The target is a type II toxin-antitoxin system RelE/ParE family toxin from Hyphomicrobiales, possibly a single domain of it.

Target sequence: MATEVVWSRLARTDLIDIYVNVGSHNPGAAERLYDRLEERAAQLALQPRMGPRRPDIRPSTRVLVEAPFLILYETIPDSDEEPVDEVEIIRVLDGRRDLTAFLDAVENPADG

Starting nanobody, numbered sequentially along the chain: QVQLQESGGGLVQAGGSLRLSCAGSGRSISTSFMAWFRQAPGKEREFVSSINAAGTRTVYRDSVKGRFTIARDNAANAVYLQMNSLKPEDTAVYYCAAVEKITLKAYWGQGTQVTVSS

The predicted pose of the binder on its target:
């Protein structure tokens, strides 16, 4: 059966923030970046395990690179052998800036 | 919904060529990410080649690069895999796959058998 790929609410927010930030300077670049990120997501629909595990982030996290961005995602089930029913894209982060902030937030969750 | 049907498989001697076709029906595949996979008996399905919707980016598995060529013809609602310099290791069932833009839903064809004899 086909694997479903879903964007988490936070990943959708990440995409909007990236699109707005890039697009404010160069709308054409924002469109091309969005297309490239969607193509990487399409690859995950066909090859859910193509991104290597990143246990330094979380044991369940896999990362696919679309420089300078990282697509953080998980497979369901989280295994190396079973058929994958779903890929959930958790975040889309700038690998040089946002990963440090993301890891800090995971260790020190903010309470409103 | 889209249905994918592969054709062009068969028996060929090593060094020979085959051209696989993947025809879409029910709706257009012109905006879809398209890929070919293959599966030999007792092995996992493996990636062979892909082409983006615009036809501007193609990717090949290292072992087929230079021998296989993926192309799309949106007017014919089809994708092709030209396979040259075939080797016995290329023997497999070849599957076409499409991924819709935006929804990211994947569709798979039924497969076509390619057998390369020495």
């Amino acid at each position: 059966m086909a694997t479903e790929v879903v964007w988490s609410r936070l990943a959708r927010t990440d995409l909007i923030d990236i699109y707005v930030n890039v697009g404010s300077h160069n709308p054409g670049a924002a469109e091309r970046l969005y297309d490239r990120l969607e193509e990487r997501a399409a690859q995950l629909a066909l090859q859910p395990r193509m991104g290597p595990r990143r246990p330094d982030i979380r044991p369940s996290t896999r990362v696919l690179v679309e420089a300078p961005f990282l697509i953080l995602y998980e497979t369901i089930p989280d295994s190396d052998e079973e058929p994958v029913d779903e890929v959930e894209i958790i975040r889309v982060l700038d690998g040089r800036r946002d990963l440090t902030a993301f890891l800090d937030a995971v260790e020190n969750p903010a309470d409103g | 919904q889209v249905q994918l049907q592969e054709s062009g498989g068969g028996l060929v001697q090593a060094g020979g060529s085959l051209r696989l076709s993947c025809a879409g029906s029910g709706r257009s595949i012109s905006t879809s990410f398209m890929a070919w996979f293959r599966q030999a008996p007792g092995k996992e399905r493996e990636f062979v080649s892909s082409i983006n919707a615009a036809g501007t980016r193609t990717v090949y598995r290292d072992s087929v690069k230079g021998r296989f060529t993926i192309a799309r013809d949106n007017a014919a609602n089809a994708v092709y895999l030209q396979m040259n310099s075939l080797k016995p290791e290329d023997t497999a069932v070849y599957y076409c796959a499409a991924v819709e833009k935006i929804t990211l839903k994947a569709y798979w064809g039924q497969g076509t058998q390619v057998t390369v004899s020495s």

Every structure and binding outcome described here is computed rather than measured.

Problem: Is V99Y+K101V likely to hurt the interaction with the target?

Solution: Yes, it likely hurts badly. In the binder's CDR3, Val99 rests against the target's helical Ala42, Ala45 and Leu46, while Lys101 forms a salt bridge with its Asp35. The candidate cannot be placed reliably. Tyrosine may crowd the hydrophobic patch, and valine cannot form a salt bridge, so either could be responsible.

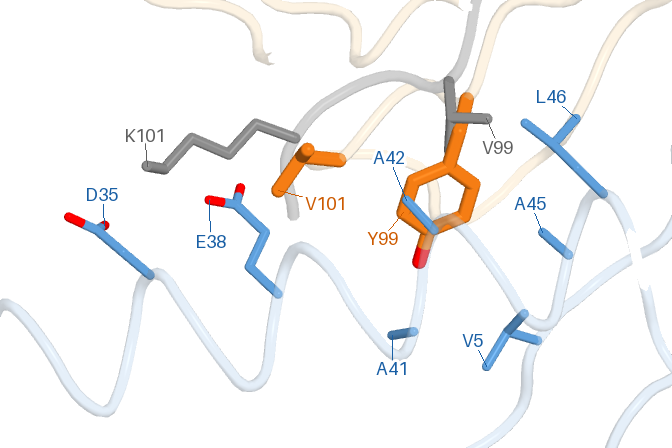
V99Y+K101V near target Asp35, Ala42, Ala45 and Leu46, with old side chains gray, new ones orange and target residues blue. Here and below, any dashes link polar atoms that lie close in one sampled model; the text follows the consensus of the predictions, so the two can differ.

Problem: What is the expected affinity change for V99G+I102Y?

Solution: A large predicted decrease, with no dependable binding pose. Glycine removes the side chain that meets the target's Ala42, Ala45 and Leu46, and may loosen CDR3. Binder Ile102 only grazes target Glu38, so position 99 is the likelier cause.

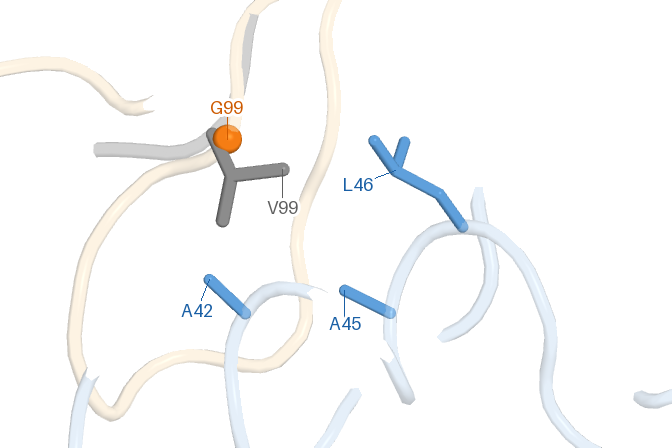
V99G laid onto the baseline pose, beside target Ala42, Ala45 and Leu46.

Problem: Does F33A+K105Q hurt binding?

Solution: Yes, predicted binding falls sharply and the pose becomes uncertain. The binder's Phe33, in CDR1, covers target Ala42, Gln43 and Leu46, whereas its Lys105, in CDR3, makes no lasting contact. Losing the ring probably matters more, though the two changes are not separated.

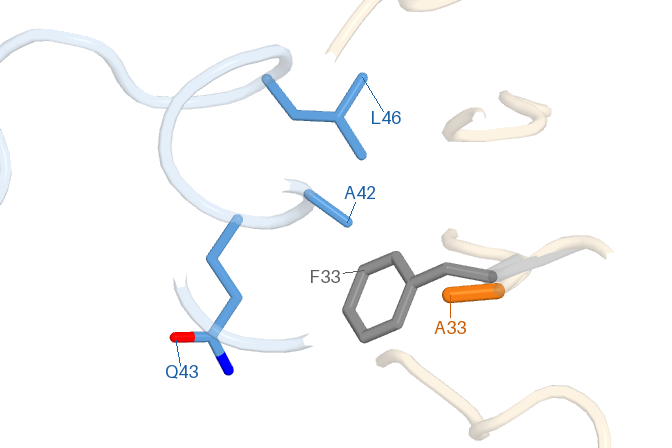
F33A laid onto the baseline pose, beside target Ala42, Gln43 and Leu46.

Problem: Is S32M+T103S likely to weaken the interaction?

Solution: No, it should help, and this candidate becomes the baseline. Binder position 32, in CDR1, has no steady target contact before or after, and position 103, in CDR3, still just brushes target Val5. Elsewhere, binder Phe33 now reaches target Glu39, and binder Lys101 gains a salt bridge to Glu38. The benefit may be indirect, through a shift in the loops.

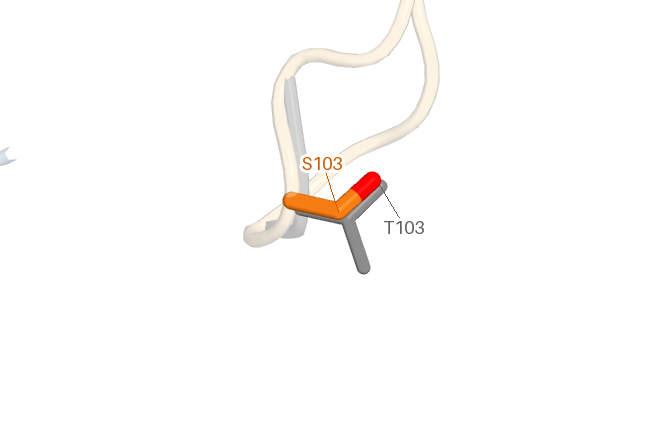
T103S, with no target residue close enough to draw.

Problem: How is affinity expected to respond to R57E+S103W?

Solution: With a steep predicted drop and no trustworthy pose. The binder's Arg57, in CDR2, forms a salt bridge with target Glu39, despite lying against the like-charged Arg36. Glutamate would turn that attraction into repulsion. Tryptophan also adds considerable bulk at position 103, so the cause remains open.

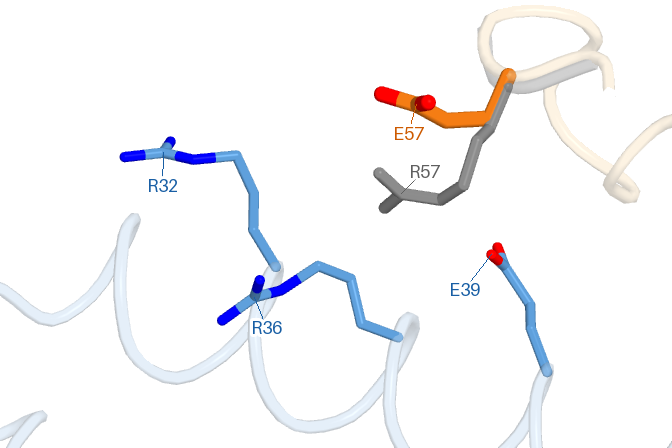
R57E laid onto the baseline pose, near target Arg32, Arg36 and Glu39.

Problem: Does V99I hurt binding?

Solution: Yes, severely in the prediction, which no longer settles on a pose. Isoleucine keeps the hydrophobic, branched character of binder Val99 and adds just one carbon. This suggests a very tight fit against the target's Ala42, Ala45 and Leu46.

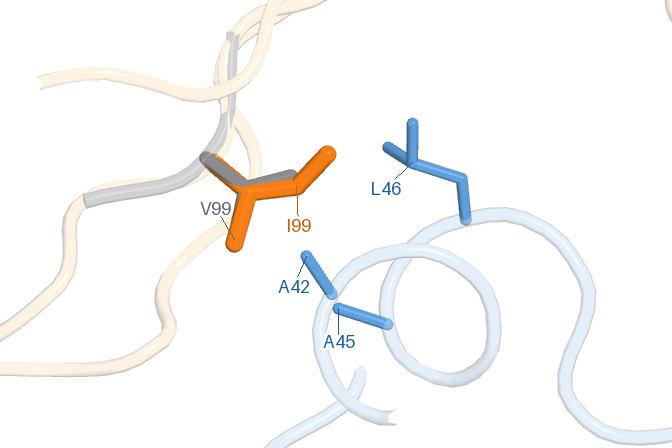
V99I laid onto the baseline pose, beside target Ala42, Ala45 and Leu46.

Problem: Would K101R+I102Y be likely to harm the interaction?

Solution: No, it should improve it, and both changes enter the baseline. Binder Arg101 keeps lysine's salt bridges to target Asp35 and Glu38 and also lies against Glu38; its broad charged tip may suit this acidic pair. Binder Tyr102 retains the backbone hydrogen bond that Ile102 makes to Glu38. Neither change can take sole credit, but tyrosine's acceptance here points to V99G as the earlier difficulty.

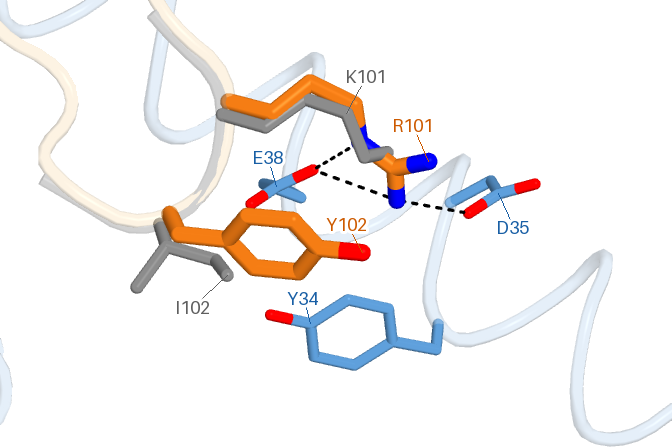
K101R+I102Y beside target Tyr34, Asp35 and Glu38.

Problem: What affinity change is expected from S103T?

Solution: None to speak of is predicted, so the baseline keeps Ser103. Either small hydroxyl side chain makes only glancing contact with target Val5. This reversal hints that S32M drove the earlier gain, although the neighbouring binder residues have since changed.

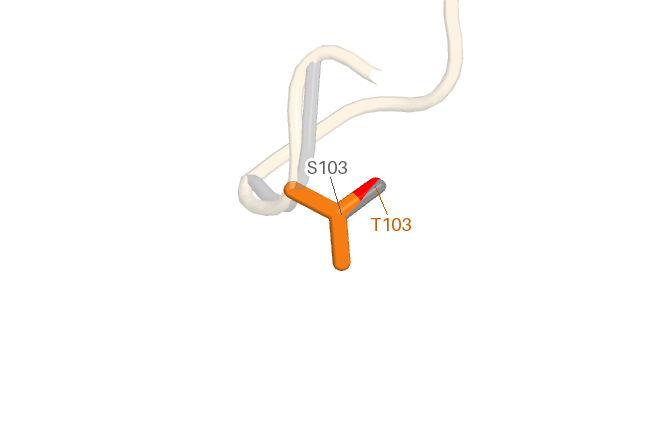
S103T, with no target residue near enough to show.

Problem: Does R101L weaken binding?

Solution: Yes, predicted binding is far weaker. Binder Arg101 pairs with target Asp35 and Glu38, while leucine loses both salt bridges and merely skims Ala42. Binder Tyr102 also loses its backbone hydrogen bond to Glu38. The positive charge appears to anchor this stretch of CDR3 to the helix.

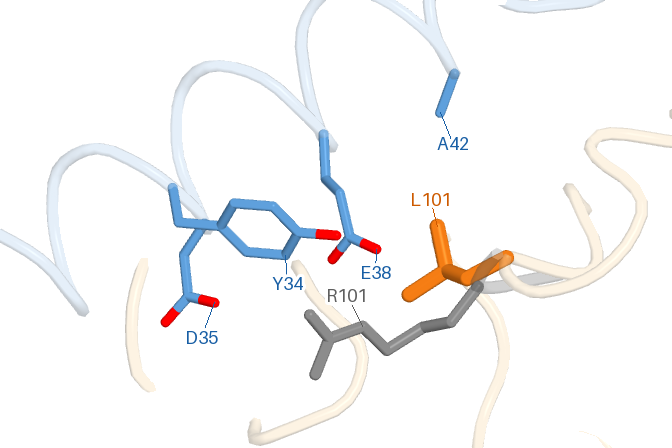
R101L near target Tyr34, Asp35, Glu38 and Ala42.

Problem: Is F33R+R57Y likely to hurt the interaction?

Solution: Yes, it likely does great harm, and no convincing pose emerges. Binder Phe33 spans target Glu39, Ala42, Gln43 and Leu46, and binder Arg57 now forms salt bridges with both Glu39 and Glu66. The candidate puts a charge on a partly hydrophobic surface and removes one from beside two acids. Either mismatch could explain the result.

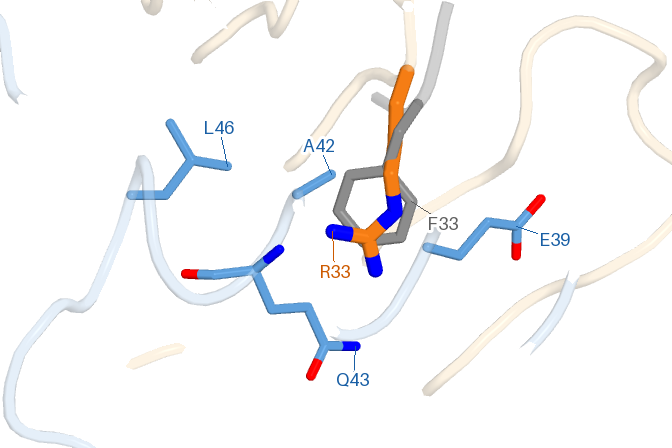
F33R beside target Glu39, Ala42, Gln43 and Leu46.

Problem: What is the expected effect of A106Y on affinity?

Solution: A large predicted decrease, with the binder's placement left in doubt. Its Ala106, in CDR3, only lightly touches target Ala2, Ala45 and Leu46. Light contact need not mean spare room: a tyrosine ring may collide with the helix or displace the loop.

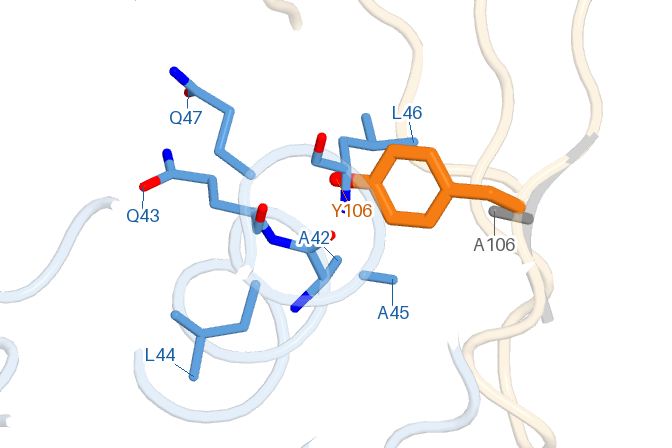
A106Y laid onto the baseline pose, near target Ala45, Leu46 and Gln47.

Problem: Does V99P+Y102P impair binding?

Solution: Yes, the prediction is much worse and offers no reliable pose. Binder Val99 fits against target Ala42, Ala45 and Leu46, and the backbone of binder Tyr102 bonds to Glu38. Proline restricts the backbone and has no amide hydrogen to donate, so two prolines could distort CDR3 and disrupt both contacts.

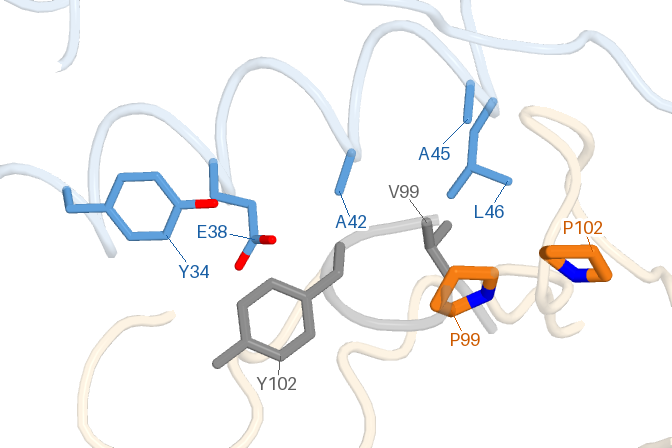
V99P+Y102P laid onto the baseline pose, near target Tyr34, Glu38, Ala42, Ala45 and Leu46.

Problem: Is L104I likely to damage the interaction?

Solution: Yes, it likely damages it greatly, leaving the pose unresolved. Binder Leu104, in CDR3, nestles between Val5 on a target strand and Ala41 and Ala42 on the helix. Isoleucine is the same size but branches nearer the backbone, so shape seems to matter as well as hydrophobicity.

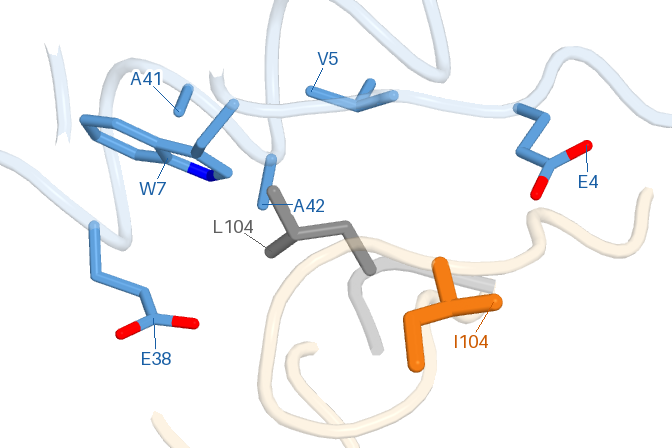
L104I among target Val5, Trp7, Glu38, Ala41 and Ala42.

Problem: What is the expected affinity change for S50D?

Solution: A predicted increase, and Asp50 joins the baseline. The binder's Ser50, in CDR2, scarcely reaches target Gln43, whereas aspartate forms a hydrogen bond with it. The longer side chain's carboxylate is a good acceptor for glutamine's amide, which probably explains the gain.

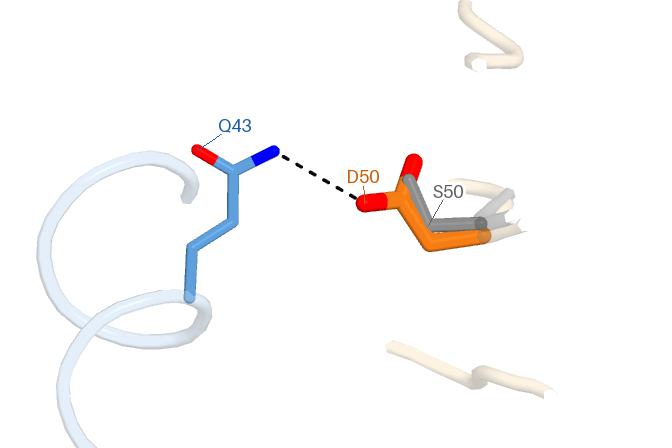
S50D beside target Gln43.

Problem: Does R57D+L104Q hurt binding?

Solution: Yes, modelled binding is much weaker. Binder Asp57 gives up arginine's salt bridges to target Glu39 and Glu66 and puts a negative charge near Glu39. Binder Leu104 contacts target Val5, Trp7, Glu38, Ala41 and Ala42; glutamine stays against Val5 and Ala41 and hydrogen-bonds to Trp7 and Glu38, but loses Ala42. Binder Arg101 also loses its hold on Glu38. The new hydrogen bonds apparently cannot offset the combined losses.

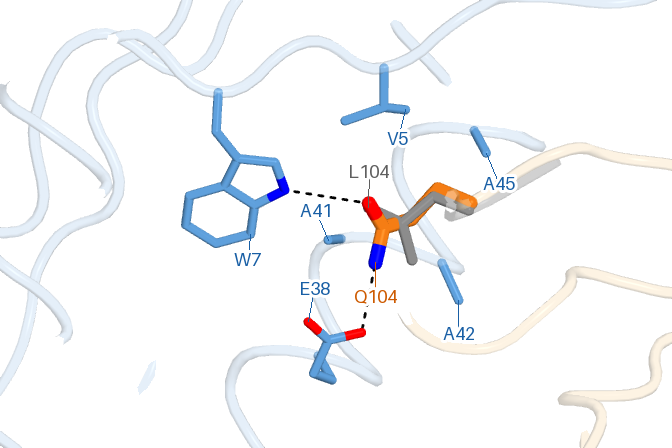
L104Q among target Val5, Trp7, Glu38, Ala41, Ala42 and Ala45.

Problem: Is V99I+L104V likely to hurt the interaction?

Solution: Yes, it likely hurts a great deal, with no credible pose. One might expect shrinking binder Leu104 to make room for enlarging Val99, since both touch target Ala42. No such rescue appears. V99I is already poorly tolerated alone, and the shorter Val104 may fall short of target Val5 and Trp7.

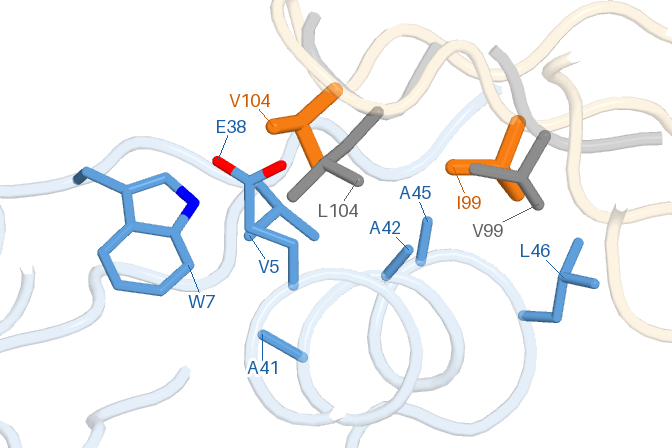
V99I+L104V near target Val5, Trp7, Ala41, Ala42, Ala45 and Leu46.

The best design carries S32M+S50D+K101R+I102Y+T103S. It is predicted to bind far better than the starting nanobody, and its interface is modelled with confidence.

Final sequence: QVQLQESGGGLVQAGGSLRLSCAGSGRSISTMFMAWFRQAPGKEREFVSDINAAGTRTVYRDSVKGRFTIARDNAANAVYLQMNSLKPEDTAVYYCAAVERYSLKAYWGQGTQVTVSS

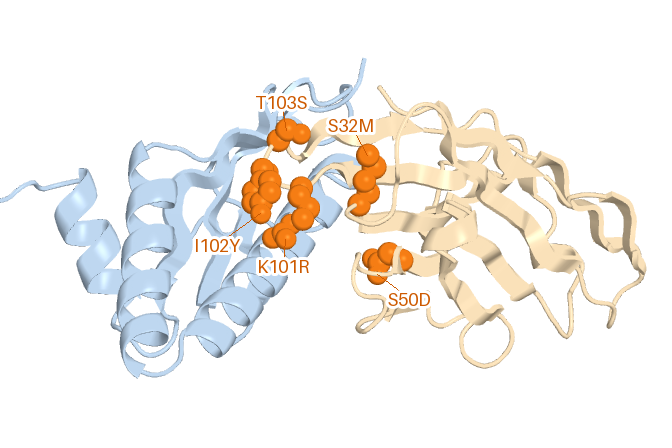
The whole final complex, with the target pale blue, the binder pale orange and side chains that differ from the start as orange spheres.

The predictions favor a binder that fits closely against the hydrophobic face of the target's helix, formed by Ala41, Ala42, Ala45 and Leu46. That means keeping valine at binder position 99, leucine at 104, where it also reaches the target's strand, and probably phenylalanine at 33. The binder's Phe37, Phe47, Ala97 and Trp108 complete the contact around target Leu46 and Gln47, though they remain untested.

Around this core, the predictions favor complementary polar groups on the binder: arginine at 101 for target Asp35 and Glu38, aspartate at 50 for Gln43, and probably arginine at 57 for Glu39 and Glu66. The untested binder Asn52 also hydrogen-bonds to Glu39. Binder Tyr102 rests against target Tyr34 in the final model and keeps its backbone bond to Glu38. Binder Met32 may help indirectly, and position 103 accepts serine or threonine.

The predictions argue against removing the binder's positive charges opposite the target's acids, adding a bulky ring at 106, or placing prolines at 99 and 102 together. They also discourage seemingly conservative swaps at 99 and 104, where even isoleucine is predicted to cost a great deal of binding.